# Shaping a nanobody against Immunity protein 7

The starting design is a nanobody whose three binding loops sit against a largely helical face of Immunity protein 7 from Listeria booriae. All structures and effects described here come from computation, not experiment.

Target sequence: MLELHGWITVREPYEYDDDDDDFLDDIVKNVELMIQGFNWGSGILQLNYFNGIPTITIAIQSNRKTSEVSDVFELCEYLKINASGSYGLIYMHDDEDLEGNQNNFIAYILARGELRQEIDTYLSPCIPRIEK

Starting nanobody: QVQLVESGGGLVQAGGSLRLSCAASGSISSMNSVGWYRQAPGKQREVVATSWRAGVTIYADSVKGRFTISRDNDKNTVDLQMNNLKPEDTADYYCRAKRLIGPPGSDVYWGQGTQVTVSS

This is the structural model for those sequences.
Amino acid sequence: MLELHGWITVREPYEYDDDDDDFLDDIVKNVELMIQGFNWGSGILQLNYFNGIPTITIAIQSNRKTSEVSDVFELCEYLKINASGSYGLIYMHDDEDLEGNQNNFIAYILARGELRQEIDTYLSPCIPRIEK
Amino acid sequence: QVQLVESGGGLVQAGGSLRLSCAASGSISSMNSVGWYRQAPGKQREVVATSWRAGVTIYADSVKGRFTISRDNDKNTVDLQMNNLKPEDTADYYCRAKRLIGPPGSDVYWGQGTQVTVSS
């Protein structure tokens, strides 16, 4: 069982001049082409403008390990390099995880040109509960 | 372990063309990105062109419209067609491939380089 939910706000690099709106449009065009090239048959991988802000929405729920996870992290890698002002969260659980995380939800944080991971301490996929 | 071997460099007159080729010892279809970098004497290595697995290509501004990157997954090659060459294009050219291995890890592979000299 694989579960992944996430969002990313797309931004130009931090060091980029704010006067060059064309650079962000080029990033968005490339993201749209990547999403099209991944050609997902199920789940959600979309770029939409919310209040004028380009935002990627991601959802995977699958009984099998799938290439869609690799697609999400390729997209994150592209954004780290070419759109380092981008930020977002990807929250994932894989009960067949080979790195020992089969009993944990992992948060992947995209920010400041980095992708970090943190083990979630609030939810357990094996004994799910919500703490106040 | 993947090995990358570049070829096709040499001496060419300004305005001329060269085609660089990078042969990989393993599958390039599994690489999340493959590309060409260059380093002129006394300068830092810089990206020239990148081909992403999803089908997106990115070029440095200085080479847009003159250089074309292409990959052939069947031959395991990544080529760089360089047209309308300028003396400023003189550099060592390096092939690079990157495979993402479970976030946030990656494997990065470099070739040994091939020299391009553009005479005026």

Residues are numbered sequentially along each chain, not by an antibody scheme.

In the binder's CDR1, Asn32 hydrogen-bonds to target Glu74. In CDR2, Arg53 forms salt bridges with target Asp71 and Glu74, while Trp52, Ala54, Val56 and Ile58 cover a target patch that includes Met34, Phe38 and Tyr78. In CDR3, Lys98 pairs with target Glu77, and Leu100 and Pro103 rest on target Phe73.

## 1. S33L

Note that S33L improves predicted affinity over the starting design. Ser33 in CDR1 makes no lasting contact with the target, whereas leucine just reaches target Ile81. Extra nonpolar surface may help, though so light a touch hardly explains the gain. The change is carried forward.

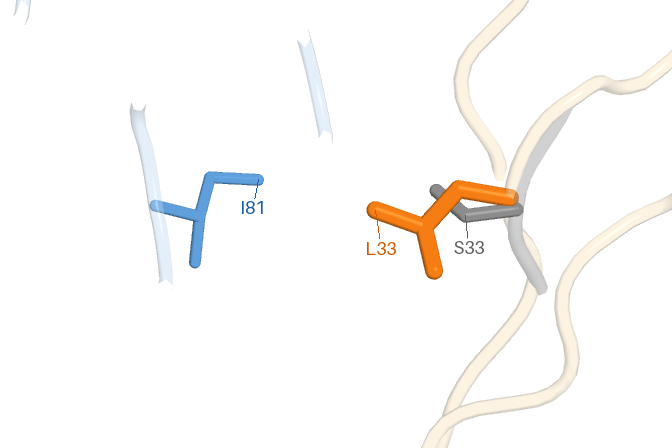
S33L beside target Ile81, with the old side chain in gray, the new one in orange and the target in blue. The close-ups each come from a single predicted structure, whose polar contacts are dashed; the description keeps to bonds found in a majority of the models.

## 2. I58F

I58F is flagged for a predicted loss of affinity against the best design so far. Ile58 in CDR2 lies against target Tyr78; phenylalanine gives that up and only grazes target Asn82. The rigid ring probably fits less well than the branched chain, and Ile58 stays.

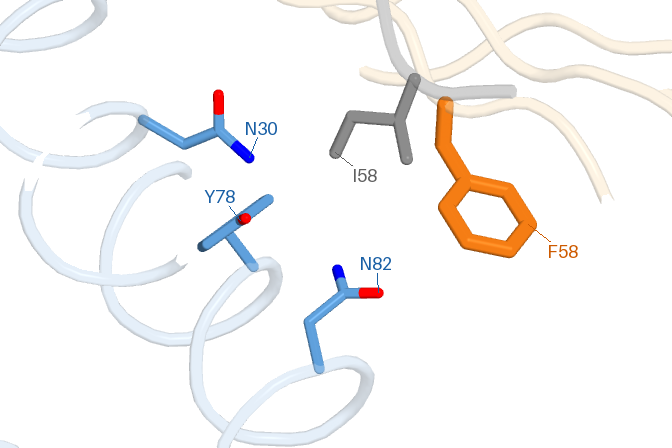
I58F with target Asn30, Tyr78 and Asn82.

## 3. V56R

With V56R in place, the binder is predicted to fall far short of the best design so far. Val56 in CDR2 nestles against target Asn30, Leu33 and Met34, while the mutant cannot be placed reliably. A long, charged side chain probably suits this mostly nonpolar spot poorly.

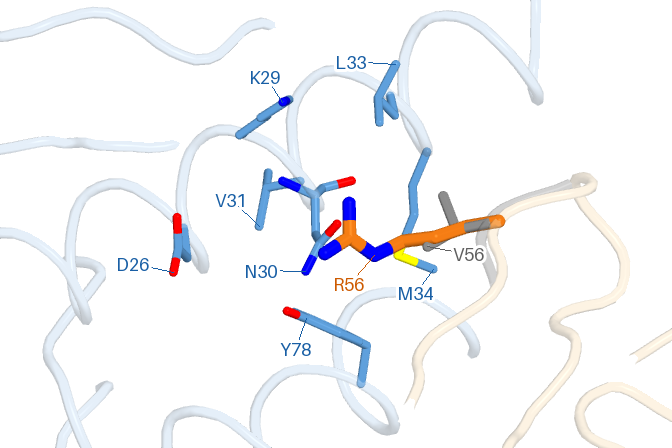
V56R laid onto the earlier design's pose, near target Asn30, Leu33, Met34 and Tyr78.

## 4. V56M

Predicted affinity after V56M stands below that of the best design so far. Methionine keeps target Asn30 and Met34 but trades Leu33 for Tyr78, and binder Arg53 stops packing against target Glu74. Being nonpolar is apparently not enough here, so valine remains.

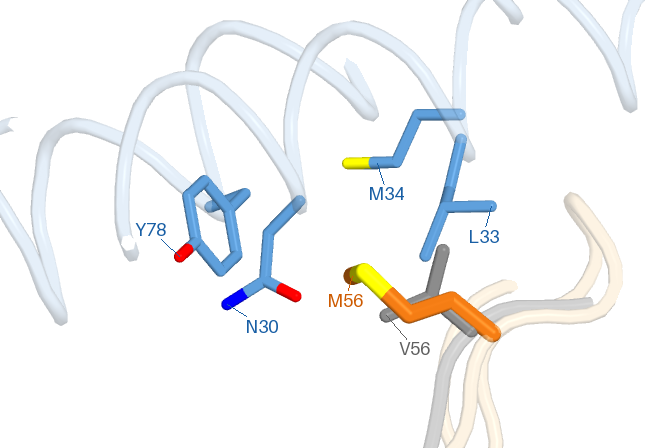
V56M among target Asn30, Leu33, Met34 and Tyr78.

## 5. W52Y

The thing to know about W52Y is that it strengthens the modelled interaction. Tryptophan lies across target Glu74, Glu77, Tyr78 and Ile81. Tyrosine keeps Tyr78, meets Met34 and hydrogen-bonds to Asn82.

Elsewhere, binder Asn32 gains a hydrogen bond to target Ser70 and binder Leu33 settles against target Glu77, although binder Arg53 loses its packing on target Glu74. The smaller ring may let the loops seat better while supplying a polar tip. The best design so far now carries S33L/W52Y.

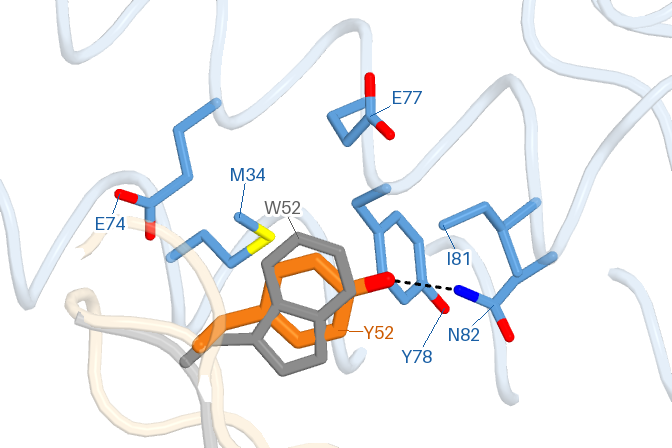
W52Y with target Met34, Glu74, Glu77, Tyr78, Ile81 and Asn82.

## 6. A54I

Note that A54I sharply weakens predicted affinity. Ala54 in CDR2 touches target Met34 and Phe38 and makes a backbone hydrogen bond to target Glu74. Isoleucine adds contact with target Gly37 but loses that bond, and binder Tyr52 parts from target Met34. The added bulk probably props the loop away from the surface, and alanine is retained.

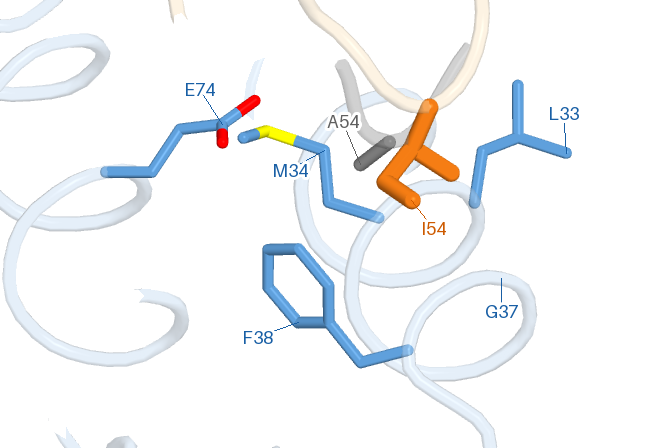
A54I against target Met34, Gly37, Phe38 and Glu74.

## 7. N32G

N32G is flagged for a large predicted drop in affinity. Asn32 hydrogen-bonds to target Ser70 and Glu74, whereas glycine merely brushes Glu74. Binder Arg53 regains packing on that glutamate, evidently without compensating. Losing the amide's bonds is the likely cost, perhaps along with a floppier loop, so Asn32 stays.

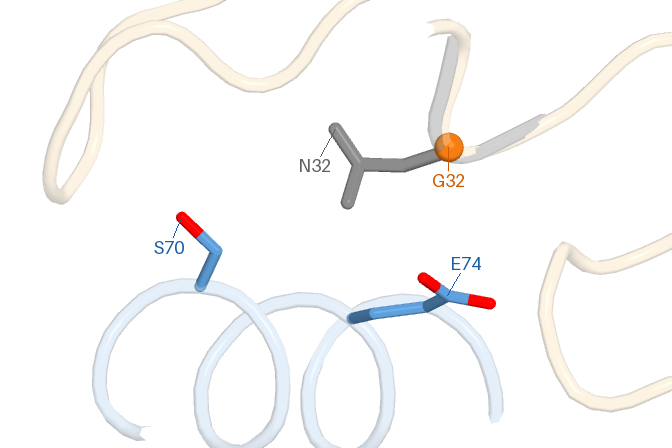
N32G beside target Ser70 and Glu74.

## 8. L100F

With L100F in place, the binder roughly matches the best design so far in predicted affinity. Both side chains lie against target Phe73, Glu74 and Glu77, and in the mutant binder Pro103 also reaches target Met92. Either nonpolar group seems able to cover this stretch of helix. The change is not kept.

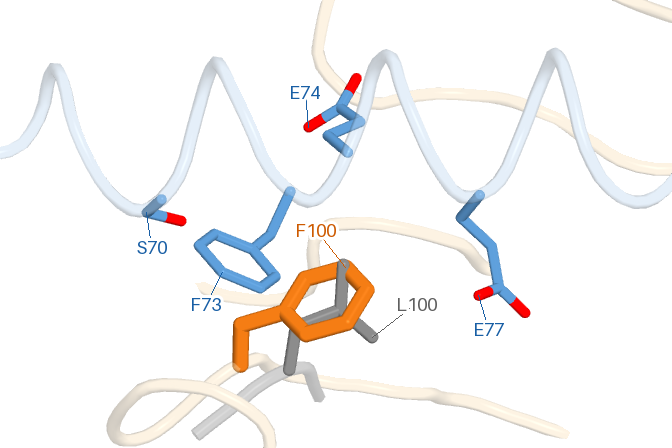
L100F with target Ser70, Phe73, Glu74 and Glu77.

## 9. A54N

Computed affinity after A54N stands far below that of the best design so far. Asparagine hydrogen-bonds to the backbone of target Met34 and touches Gly37, but the Phe38 contact and the backbone bond to Glu74 disappear. As with isoleucine, a larger side chain seems to spoil alanine's close fit, and a new hydrogen bond does not repay that.

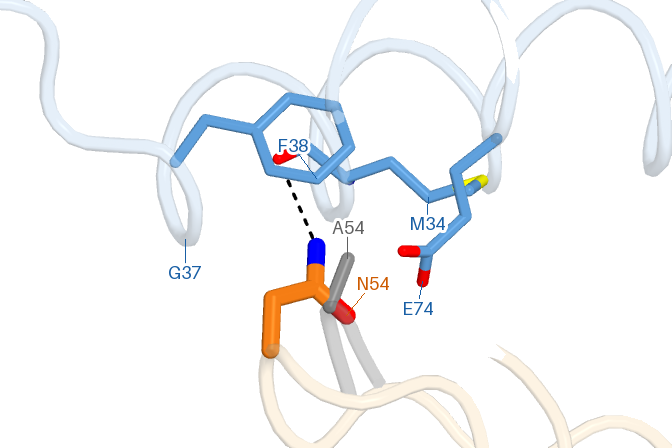
A54N among target Met34, Gly37, Phe38 and Glu74.

## 10. Y52V

The main point about Y52V is that it greatly weakens the predicted interaction. No dependable arrangement of the complex emerges. Valine is presumably too short to span target Met34 and Tyr78 as tyrosine does, and its side chain cannot hydrogen-bond to Asn82.

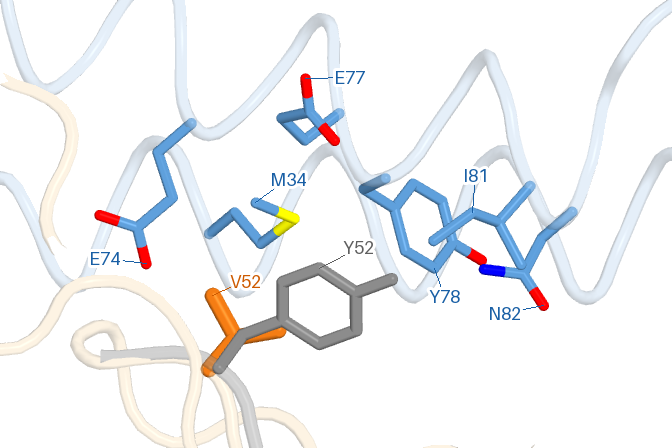
Y52V near target Met34, Tyr78 and Asn82.

## 11. V56F

Note that V56F lowers expected affinity by a wide margin. Phenylalanine keeps valine's target partners, Asn30, Leu33 and Met34, and adds Tyr78, while binder Arg53 gains a hydrogen bond to target Ser70. These contacts do not explain the loss, though the arginine and methionine mutants also suggest that the site prefers something compact.

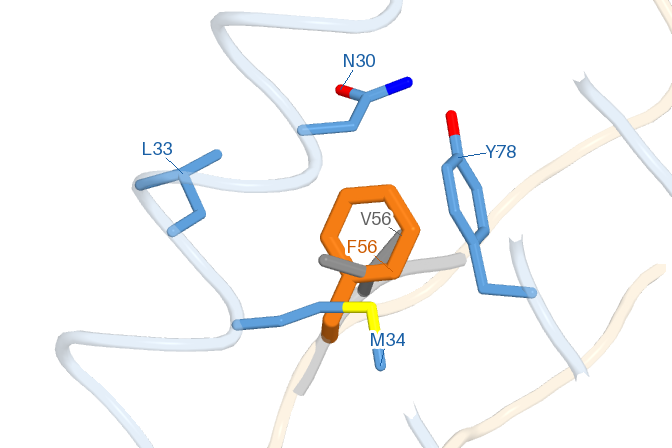
V56F against target Asn30, Leu33, Met34 and Tyr78.

## 12. L100R

L100R is flagged for a steep fall in predicted affinity. Leucine covers target Phe73, Glu74 and Glu77, but with arginine the binder's placement becomes uncertain. Nearby glutamates do not guarantee that a positive charge helps. Since phenylalanine is tolerated, nonpolar packing is probably what this position supplies.

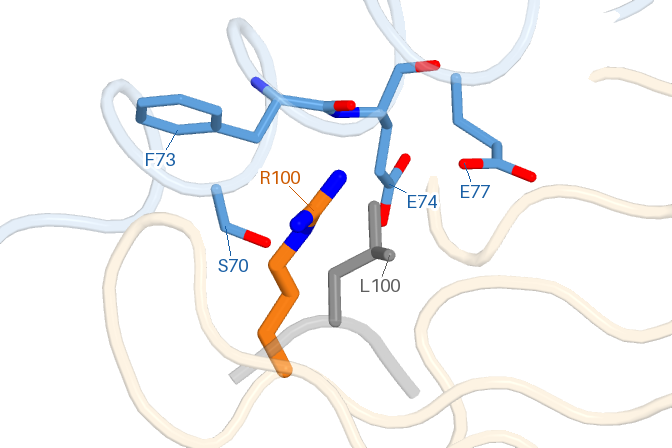
L100R beside target Ser70, Phe73, Glu74 and Glu77.

## 13. Y52S

With Y52S in place, the binder is expected to perform far worse than the best design so far. The mutant has no convincing docked position. Serine retains a hydroxyl, but without the ring it probably reaches neither target Asn82 nor the surface of Met34 and Tyr78.

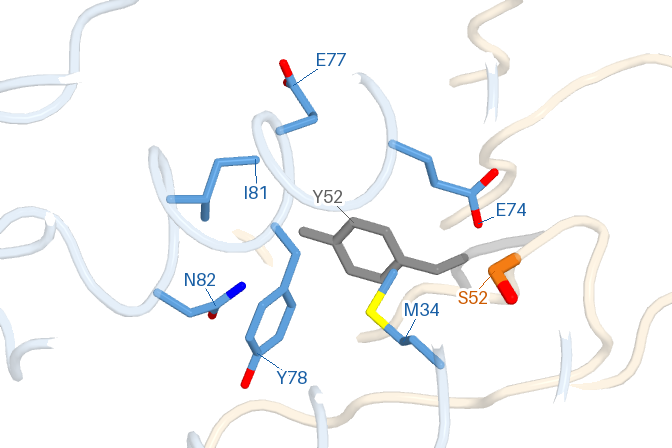
Y52S with target Met34, Tyr78 and Asn82.

## 14. A54E

Modelled affinity after A54E stands far beneath that of the best design so far. The mutant's contacts cannot be assigned with confidence. Glutamate would bring bulk and charge to alanine's snug place by target Met34 and Phe38, and might also repel target Glu74.

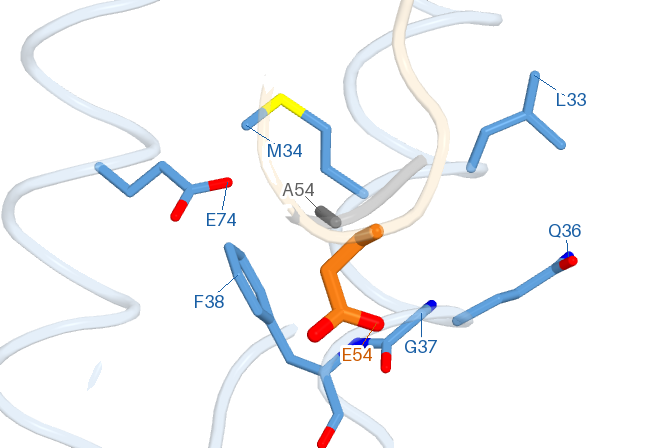
A54E laid onto the earlier design's pose, near target Met34, Gly37, Phe38 and Glu74.

## 15. Y52Q

What matters about Y52Q is that it severely weakens the computed interaction. Again the binder finds no well-defined seat. Glutamine can form hydrogen bonds, but lacks the flat face that tyrosine offers target Met34 and Tyr78. Together with valine and serine, it points to a need for an aromatic ring, and Tyr52 stays.

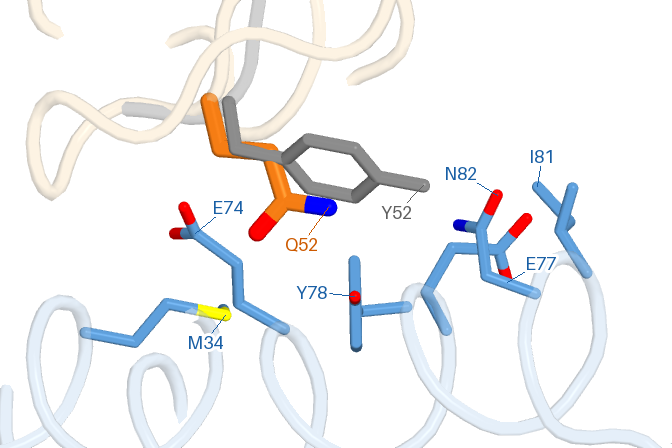
Y52Q beside target Met34, Tyr78 and Asn82.

## 16. K98R

Note that K98R leaves predicted affinity about where it is. Arginine preserves lysine's salt bridge to target Glu77 and adds some packing against it. The charge pair seems to be what counts, and either residue provides it. Lysine is retained.

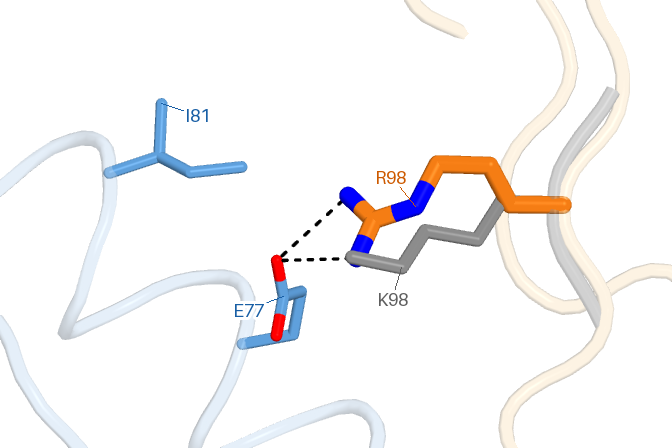
K98R with target Glu77 and Ile81.

## 17. P103W

P103W is flagged as roughly neutral for predicted affinity. Proline rests on target Phe73, Tyr108 and Leu115, while tryptophan concentrates on Tyr108, with packing and a backbone hydrogen bond. Gains and losses may cancel, and the change is not adopted.

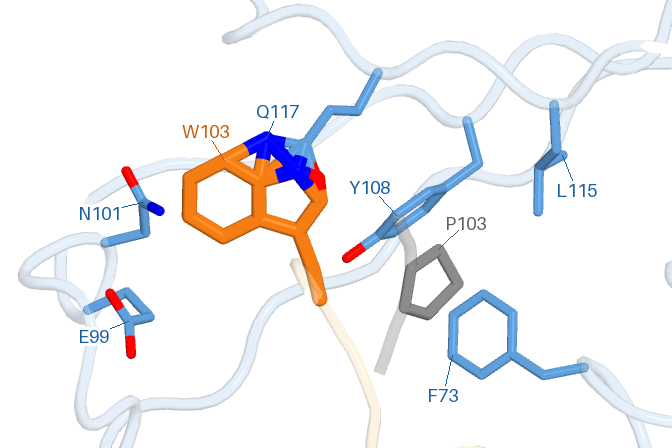
P103W near target Phe73, Tyr108, Leu115 and Gln117.

## 18. T57S

With T57S in place, the binder is predicted to be about level with the best design so far. Neither threonine nor serine at this CDR2 position keeps in touch with the target, which probably explains why removing a methyl group matters little. Thr57 remains.

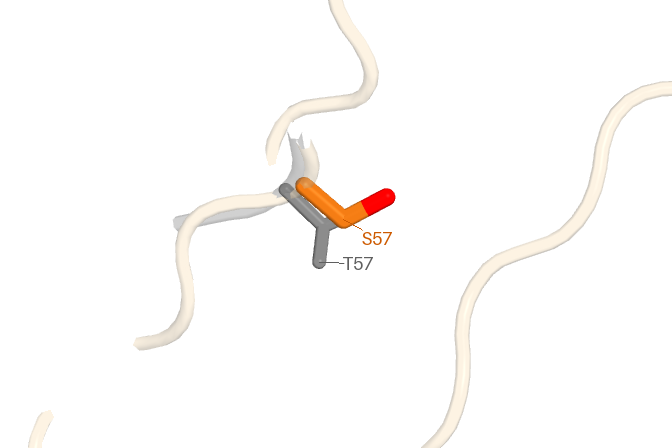
T57S, with no target residue close enough to be drawn.

## What this target wants from a binder

The best design overall carries S33L/W52Y. It is predicted to bind far better than the starting design, and its interface is modelled with confidence.

Final nanobody: QVQLVESGGGLVQAGGSLRLSCAASGSISSMNLVGWYRQAPGKQREVVATSYRAGVTIYADSVKGRFTISRDNDKNTVDLQMNNLKPEDTADYYCRAKRLIGPPGSDVYWGQGTQVTVSS

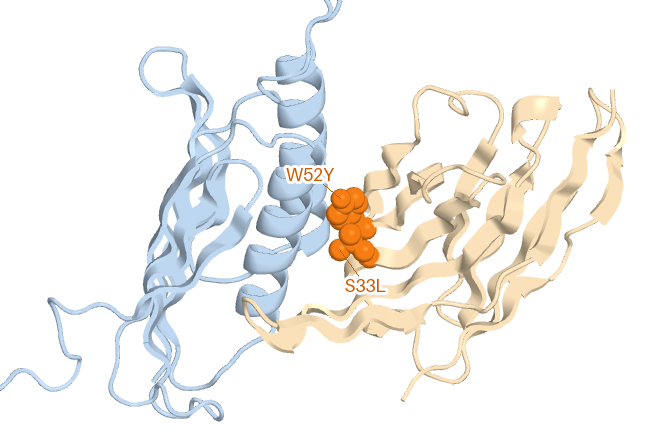
The final complex, with the target in pale blue, the binder in pale orange and the S33L/W52Y side chains as orange spheres.

The predictions favor polar partners for the target's acidic helix. Binder Asn32 bonds to target Ser70 and Glu74, and a positive side chain at binder position 98, lysine or arginine, pairs with target Glu77. Binder Arg53 bridges target Asp71 and Glu74, though no mutant tests it.

Beside these, the predictions favor closely fitted packing. Binder position 52 does best with an aromatic ring, tyrosine ahead of tryptophan. Alanine at 54 and valine at 56 suit the surface around target Met34, and isoleucine at 58 suits target Tyr78. Leucine is preferred to serine at binder position 33, and position 100 accepts leucine or phenylalanine. Positions 57 and 103 tolerate the changes tried.

On the same computed evidence, avoid bulk or charge at binder positions 54 and 56, loss of the ring at 52, glycine at 32, phenylalanine at 58 and arginine at 100. Extra contacts alone are no assurance of better predicted binding.